The target was a carrier domain-containing protein from Actinomycetes.

Target sequence: MANSLSRDRLRSDIAGILGEDPTTISDDENLIDRGLDSIRLLMLTTRWQNDGFDIGFLDLADEPTIAAWAELTR

Starting nanobody, numbered sequentially along the chain: EVQLVESGGGLVQPGGSLTLSCAASGFTLRFYIKAWYRQAPGKKRELVAFITYGGSTQYMDSVKGRFTISRDNAKNSVYLQMNSLRAEDTAVYYCAAIDAETFWASWGQGTLVTVSS

A model of the two together, with the target as the first chain:
């Protein structure tokens, strides 16, 4: 049974790697425009894959928003 | 034209070793994040390891201690040394060059690794 990566965990982890307050990032905001680069995304996906979540770089690159990523992790 | 060409795949016994190579043409690999992915039958393509422009490496937990990613900028190549191979490592292995500033990636066509008695 795959673990669910919650929207709260996504937001917290993304804000953490960007060095920002989680409350300042809207769910529909383009994360590339917020400064999320490929290295940071690879680090996040490595962490998430290691924690047992079925989510990777290819899944996330098409629509880089918290809302879109939350849909992929259900 | 940008191309990545993987080689070194094959049939190997459990516990054996293989070295995968990926050579780039049409661009300079040095400036990209270099990654190895793999796709087992019926599964999504998953990250195995990557090496950054600066030489930092990351591995998924299931391959740590068994696989080593390395690069040779002069040969415009990236490598994956695979040791202590297990049946679960059976997959098509893909080389990727990932742009650091965007999420754009270039992919090779893959090389098959089969770990079987």
């Amino acid at each position: 049974m795959a673990n669910s990566l919650s929207r709260d965990r996504l937001r917290s982890d993304i804000a953490g790697i960007l060095g920002e307050d989680p409350t300042t990032i809207s769910d529909d905001e383009n994360l590339i425009d917020r400064g999320l680069d490929s290295i940071r995304l690879l680090m996040l996906t490595t962490r998430w894959q290691n924690d047992g979540f079925d989510i990777g770089f290819l899944d996330l690159a098409d629509e880089p928003t918290i809302a879109a990523w939350a849909e992929l992790t259900r | 034209e940008v191309q990545l060409v993987e080689s070194g795949g094959g049939l190997v016994q459990p516990g054996g070793s293989l070295t995968l190579s990926c050579a780039a043409s049409g661009f300079t690999l040095r400036f990209y994040i270099k990654a190895w992915y793999r796709q087992a039958p019926g599964k999504k393509r998953e990250l195995v390891a990557f090496i950054t422009y600066g030489g930092s490496t990351q591995y998924m937990d299931s391959v740590k201690g068994r696989f080593t990613i390395s690069r040779d900028n002069a040969k415009n190549s990236v490598y994956l040394q695979m040791n202590s191979l297990r049946a679960e490592d059976t997959a098509v292995y893909y080389c990727a060059a990932i742009d650091a500033e965007t999420f754009w990636a270039s992919w090779g066509q893959g090389t098959l690794v089969t770990v079987s008695s």

All structures and binding effects here are model predictions, and experiments might show something different.

Following Ile33→Asp and Phe103→Thr in the binder, predicted binding to the target was greatly reduced. Ile33 in CDR1 had rested against target Ser38, Ile39 and Leu42, while Phe103 in CDR3 had filled a mostly hydrophobic pocket formed by target Ile32, Leu36, Asp37, Ser38, Leu41, Phe57, Ala61 and Pro64. The mutant could not be placed reliably on the target. Small polar side chains probably suited these greasy surfaces poorly, though either edit could have been responsible. The starting design remained the current lead.

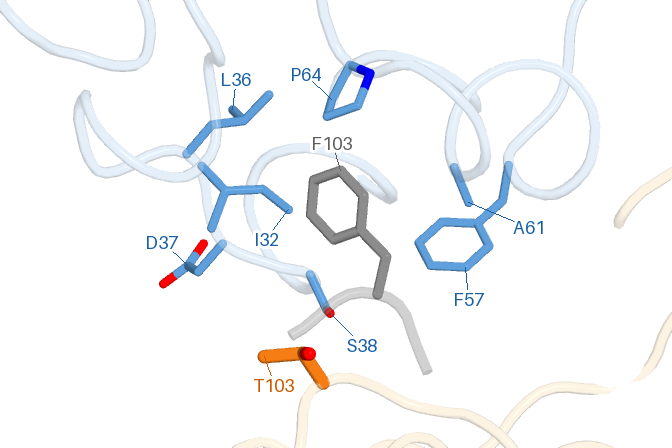
Phe103→Thr with target residues including Ile32, Leu36 and Phe57, with the old side chain in gray, the new one in orange and the target's residues in blue. In every panel, a dashed line is a polar contact in that particular model; the description keeps to bonds found in a majority of the models.

What Tyr53→Asp and Asp99→Ala did, basically, was boost predicted binding. Position 53 in CDR2 made no consistent contact with either side chain, and position 99 in CDR3 kept its hydrogen bond to target Ser38, which came from the backbone and so did not need aspartate. Binder Met60 also settled against target Gln49 and Asn50. The contacts at the edited positions did not explain the gain. Both edits were carried forward into the current lead.

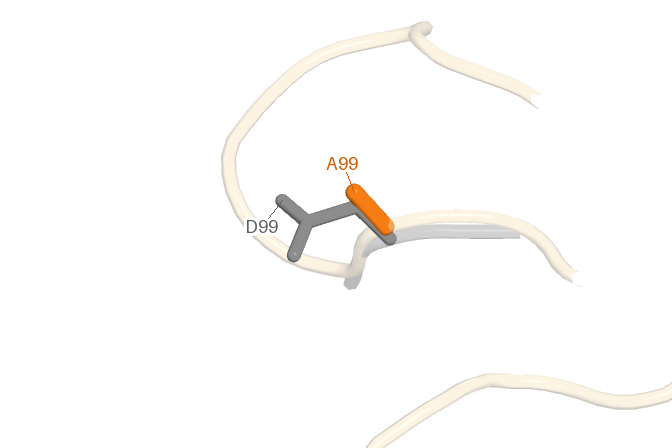
Asp99→Ala in the binder, with no target residue near enough to be drawn.

The mutant with Lys34→Met and Ala105→Val was predicted to bind about as tightly as the current lead. Position 34 in CDR1 stayed out of steady contact, while Val105 in CDR3 just reached target Phe57 and Leu58. Binder Tyr37 met target Leu58 and binder Lys44 gained a salt bridge to target Asp54, but binder Leu47 and Met60 lost contact with target Leu42 and Asn50, respectively. These shifts may have cancelled out, and neither edit was kept.

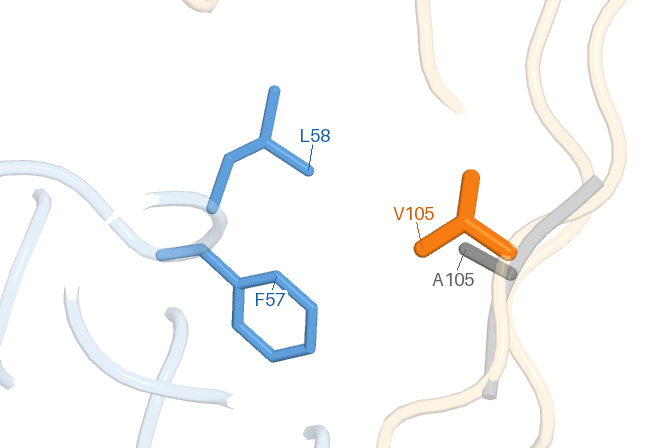
Ala105→Val beside target Phe57 and Leu58.

With Ile98→Asn and Ala99→Thr, the nanobody was expected to bind far less avidly than the current lead. Ile98 in CDR3 had lain against target Leu42 and Phe57, and the mutant had no dependable bound arrangement. Asparagine is similar in size to isoleucine but brings an amide that those hydrocarbon side chains cannot satisfy. That was a plausible cause, although the branched threonine might also have disturbed the loop's backbone bond to target Ser38. The pair was dropped.

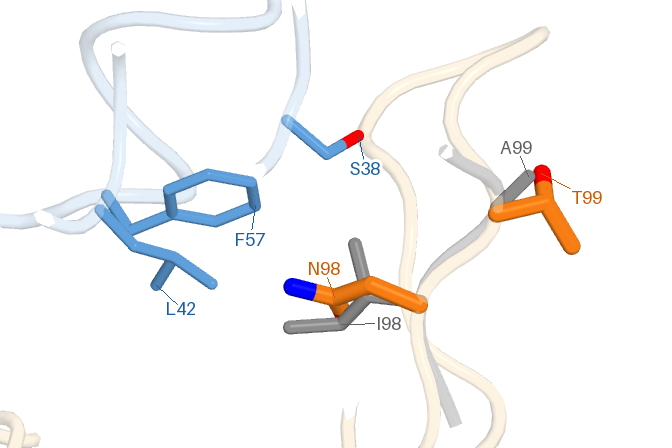
Ile98→Asn and Ala99→Thr with target Ser38, Leu42 and Phe57.

In silico, Gln58→Val with Ala100→Arg improved affinity over the current lead. In CDR2, Val58 brushed target Met43 and Thr46, where glutamine had made no lasting contact. In CDR3, Arg100 preserved the backbone-to-backbone hydrogen bond with target Ser38 and added packing against target Ile39, presumably through the long hydrocarbon stem that alanine lacks. Binder Leu47 traded its contact with target Leu42 for a backbone hydrogen bond to target Gln49. Either edit could have supplied the gain, and both joined the current lead.

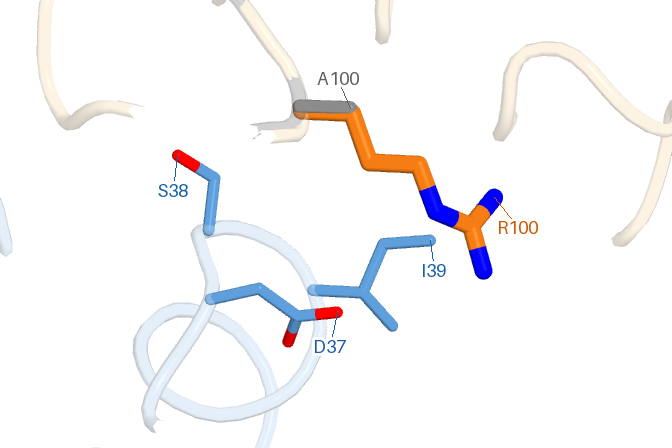
Ala100→Arg beside target Asp37, Ser38 and Ile39.

Binding-wise, the mutant carrying Phe50→Ile and Val58→Trp was predicted to be impaired. Ile50 in CDR2 still met target Leu42, as phenylalanine had, and Trp58 pressed against target Thr46. Nearby, however, binder Met60 lost target Thr46 and Gln49, and binder Asp61 lost its backbone hydrogen bond to target Asn50. The bulky indole may have pushed this stretch of framework away, or the missing ring at 50 may have mattered. Neither edit was retained.

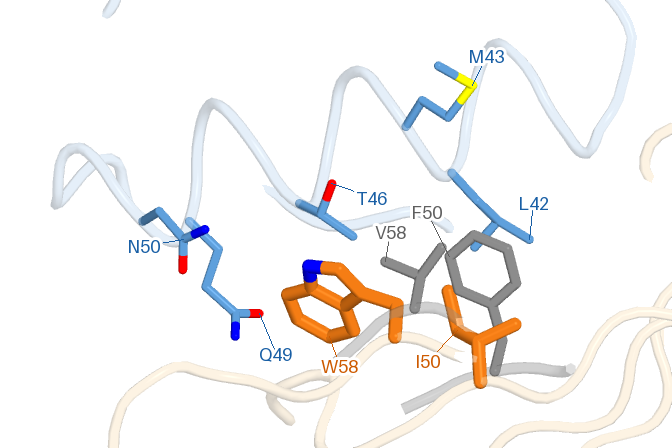
Phe50→Ile and Val58→Trp with target Leu42, Met43, Thr46, Gln49 and Asn50.

Following Phe50→Leu and Ile98→Ala, modelled binding fell sharply, and the current lead stood. Both original side chains had leaned on target Leu42, with Ile98 also reaching target Phe57, and no convincing complex emerged for the mutant. The replacements were still nonpolar, so the likely problem was lost volume, with the same hydrophobic patch uncovered from both sides at once.

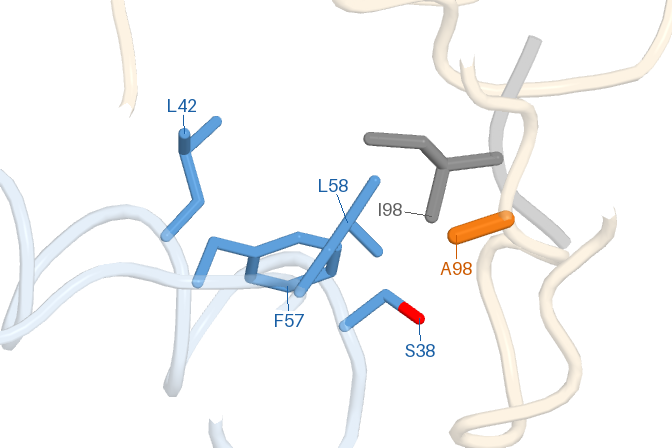
Ile98→Ala with target Ser38, Leu42, Phe57 and Leu58.

What Arg100→Lys and Phe103→Val did was cut predicted binding severely. Lys100 only grazed target Asp37 and Ser38, without arginine's backbone bond or its packing on target Ile39, which binder Thr52 also lost. Val103 touched only target Ile32 and Ala61 in the pocket that phenylalanine had filled. Valine was probably too short for that cavity, although its effect could not be separated from lysine's. Both edits were discarded.

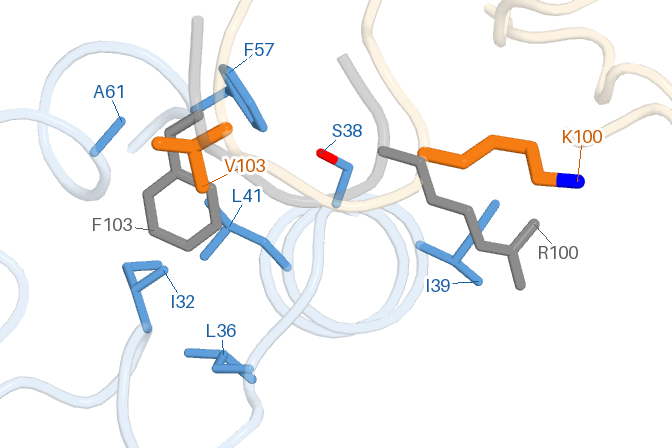
Phe103→Val and Arg100→Lys with target residues including Ile32, Ser38, Ile39 and Ala61.

The Thr52→Ser and Phe103→Met mutant was computed to bind less tightly than the current lead. Lacking threonine's methyl group, Ser52 in CDR2 hardly reached target Ile39. Met103 held on to target Ile32, Leu36, Leu41, Phe57 and Ala61 but gave up Asp37, Ser38 and Pro64. A long, flexible hydrophobic side chain seemed to stand in for the ring only partly, and the edits were not kept.

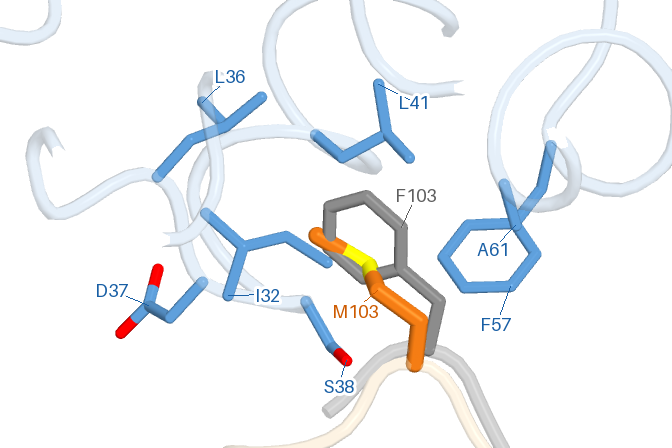
Phe103→Met among target residues including Ile32, Leu36, Leu41 and Phe57.

With Ile98→Gln and Arg100→Tyr, the binder was expected to bind about as well as the current lead, which stayed in place. Gln98 retained target Phe57 but not Leu42, and Tyr100 reproduced arginine's contacts with target Ser38 and Ile39. Binder Tyr37 and Leu47 picked up target Phe57 and Leu42, respectively, while binder Phe103 lost Phe57 and binder Thr52 lost Ile39. Position 98 could therefore accept a polar residue in this setting, perhaps because glutamine has a longer hydrocarbon stem than asparagine and its neighbours compensated.

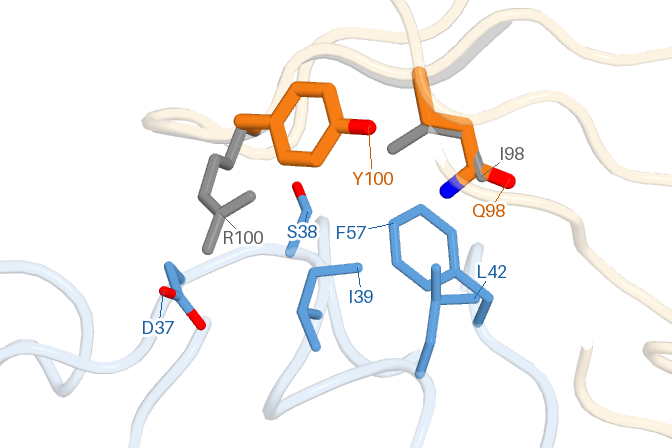
Arg100→Tyr and Ile98→Gln with target Asp37, Ser38, Ile39, Leu42 and Phe57.

In silico, the affinity of the Phe50→Gln and Val58→Met mutant declined steeply relative to the current lead. Phe50 had covered target Leu42 and Val58 had skimmed target Met43 and Thr46, but the mutant's placement was too uncertain to assign new contacts. Exchanging an aromatic face for an amide next to leucine was a reasonable suspect, though methionine could have contributed. Neither edit went forward.

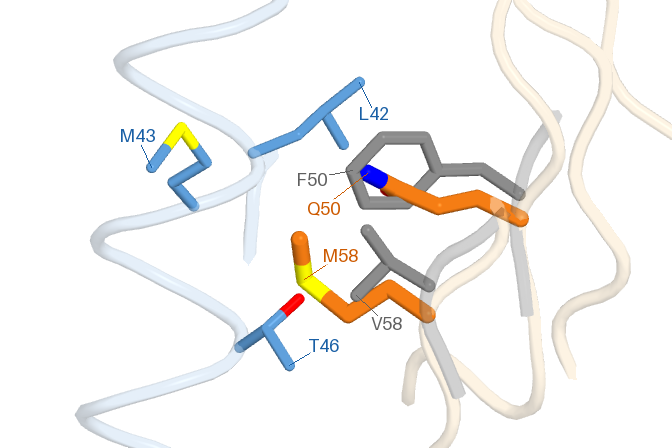
Val58→Met and Phe50→Gln with target Leu42, Met43 and Thr46.

Binding-wise, the Leu29→Val and Glu101→Tyr mutant was essentially unchanged in the predictions. Position 29 in CDR1 had no stable contact before or after, and position 101 in CDR3 only brushed target Ile32 as either glutamate or tyrosine. Both lay away from the core of the interface, which probably explained the flat result. The current lead was retained.

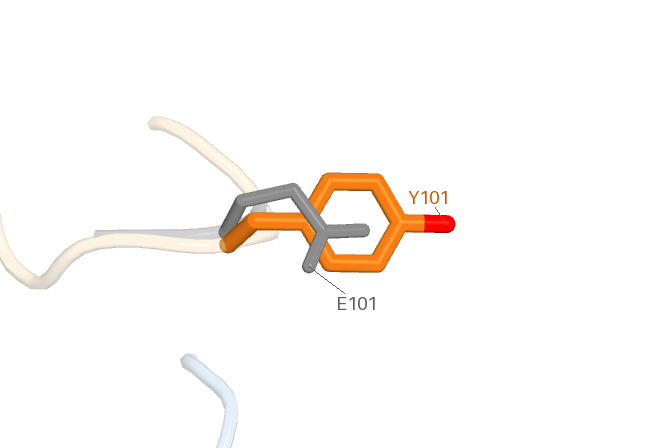
Glu101→Tyr in the binder, with no target residue close enough to appear.

Following Val58→Leu and Arg100→Tyr, predicted binding was more or less unaltered. The binder's new Leu58 sat against target Thr46, and Tyr100 again maintained the backbone bond to target Ser38 and the packing on Ile39. Binder Tyr37 and Leu47 gained hydrophobic contacts, while binder Thr52 and Met60 lost packing. A positive charge at 100 thus appeared dispensable, but the edits offered no clear advantage and were left out.

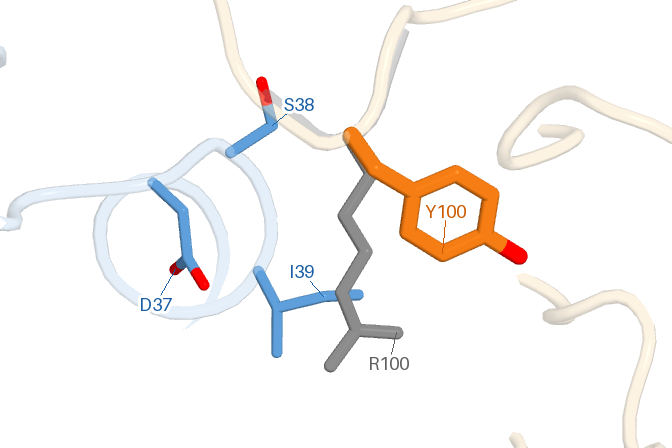
Arg100→Tyr beside target Asp37, Ser38 and Ile39.

What Phe50→Tyr and Arg100→His did, basically, was leave modelled binding as it was. Tyr50 covered target Leu42 as phenylalanine had. His100 kept the backbone bond to target Ser38, but both it and binder Thr52 lost target Ile39, while binder Tyr37 gained target Phe57. Set against the isoleucine, leucine and glutamine mutants, this suggested a preference for an aromatic ring at 50, although each had carried another edit. The current lead did not change.

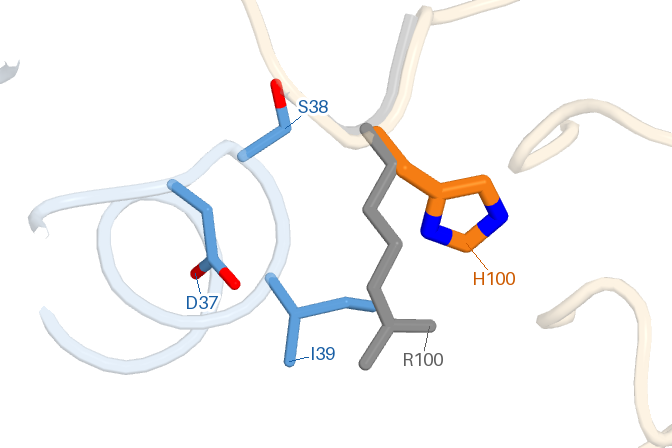
Arg100→His beside target Asp37, Ser38 and Ile39.

The mutant combining Glu101→Tyr and Ala105→Val was predicted to bind more tightly than the current lead. Tyr101 lightly touched target Asp37 as well as Ile32, and Val105 skimmed target Phe57 and Leu58. Binder Tyr37 gained target Leu58, binder Lys44 went from packing against target Asp54 to forming a salt bridge with it, and binder Leu47 lost its bond to target Gln49. Each edit had earlier appeared in a neutral mutant, so small benefits may have added up, or their earlier partners may have masked them. These light contacts did not settle the question. Both edits entered the current lead.

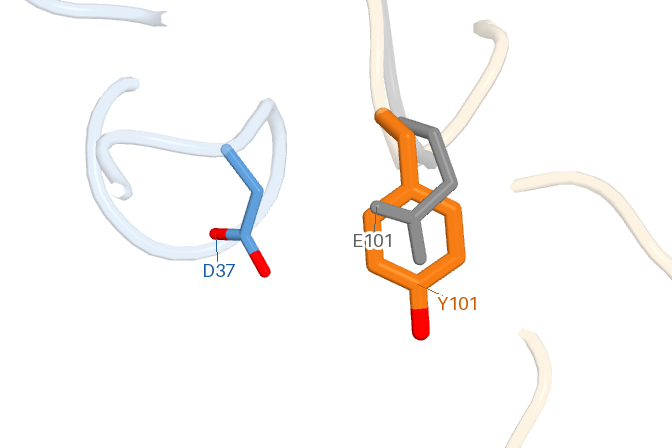
Glu101→Tyr beside target Asp37.

With Ala99→Phe and Phe103→Asn, the nanobody was expected to bind much less avidly than the current lead. Phe99 kept the backbone bond to target Ser38, and binder Arg100 gained packing on target Asp37. Asn103, however, engaged only target Ala61, touching it and hydrogen bonding to its backbone. That polar bond apparently could not make up for a largely vacated hydrophobic pocket, and the pair was rejected.

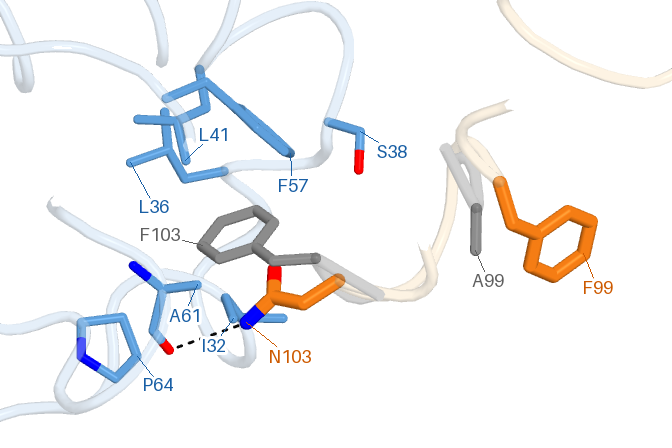
Phe103→Asn and Ala99→Phe with target residues including Ser38, Leu41, Phe57 and Ala61.

In silico, Asp53→Leu with Phe103→Leu lowered affinity relative to the current lead. Leu53 lost aspartate's faint contact with target Ile39. Leu103 reached most of the pocket but missed target Leu36, and binder Thr102 lost its backbone bond to target Ser38, although binder Arg100 added packing on target Asp37. Like methionine, leucine seemed an incomplete substitute for the flat ring. Neither edit was adopted.

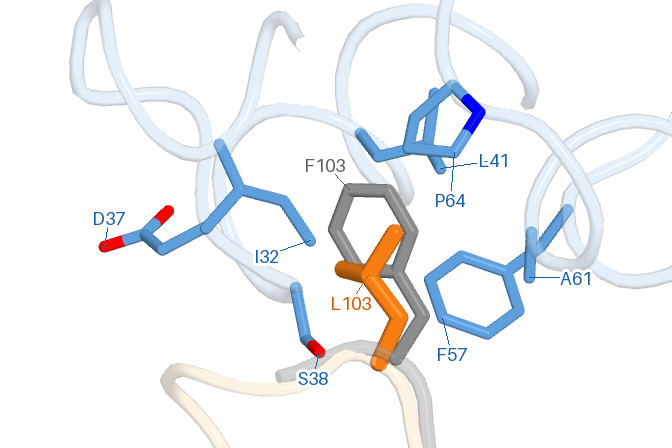
Phe103→Leu among target residues including Ile32, Leu41, Phe57 and Pro64.

Binding-wise, the Ile33→Phe and Val58→Phe mutant was predicted to be badly impaired. Phe33 touched target Ser38 in addition to Ile39, and Phe58 met target Met43 where valine had by then rested on Thr46. Meanwhile binder Arg100 lost both its salt bridge to target Asp37 and its packing on Ile39, and binder Asp61 lost a hydrogen bond to target Asn50. The larger rings may have crowded out their neighbours' interactions, and they were not kept.

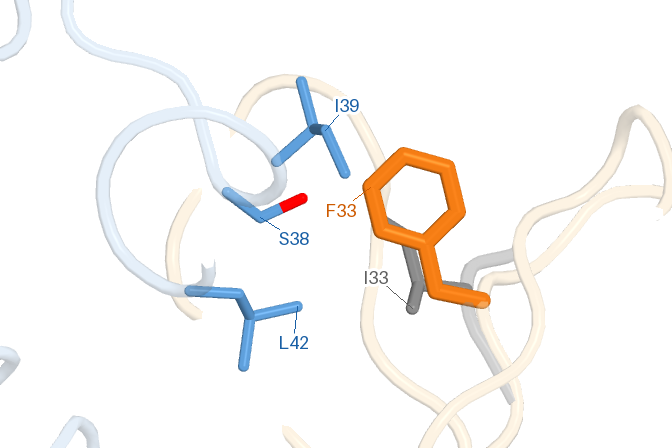
Ile33→Phe with target Ser38, Ile39 and Leu42.

The best design overall carried Tyr53→Asp, Gln58→Val, Asp99→Ala, Ala100→Arg, Glu101→Tyr and Ala105→Val. It was predicted to bind far better than the starting nanobody, with moderate confidence in the modelled interface.

Final sequence: EVQLVESGGGLVQPGGSLTLSCAASGFTLRFYIKAWYRQAPGKKRELVAFITDGGSTVYMDSVKGRFTISRDNAKNSVYLQMNSLRAEDTAVYYCAAIARYTFWVSWGQGTLVTVSS

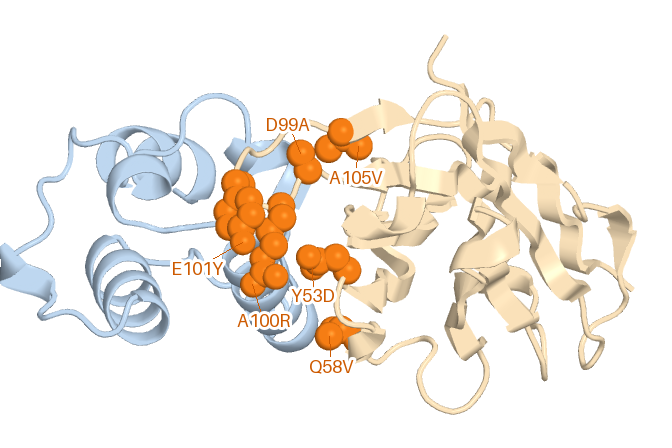
The whole final complex, with the target in pale blue, the binder in pale orange and the side chains that differ from the start as orange spheres.

For a binder to this target, the predictions most consistently favored phenylalanine at 103, filling the pocket around target Ile32, Leu36, Leu41, Phe57 and Ala61. Mutants with leucine or methionine there fared worse, and those with valine, threonine or asparagine far worse. Over target Ile39, Leu42 and Phe57, they favored isoleucine at binder position 33, an aromatic ring at 50 and a side chain with enough hydrocarbon at 98, where isoleucine served and glutamine was tolerated. Because edits came in pairs, these preferences were inferences.

Binder positions 99, 100 and 102 held target Ser38 through the backbone, leaving some freedom in the side chain at 100, where arginine also paired with target Asp37. The framework carried much of the rest: binder Tyr37, Arg45 and Trp107 on target Leu58, binder Lys44 with target Asp54 and Asp59, and binder Met60 and Asp61 along target Thr46, Gln49 and Asn50. The predictions favored preserving those contacts and keeping a modest aliphatic residue at binder position 58, while avoiding small or short polar side chains on the hydrophobic patches and bulky rings at binder positions 33 and 58.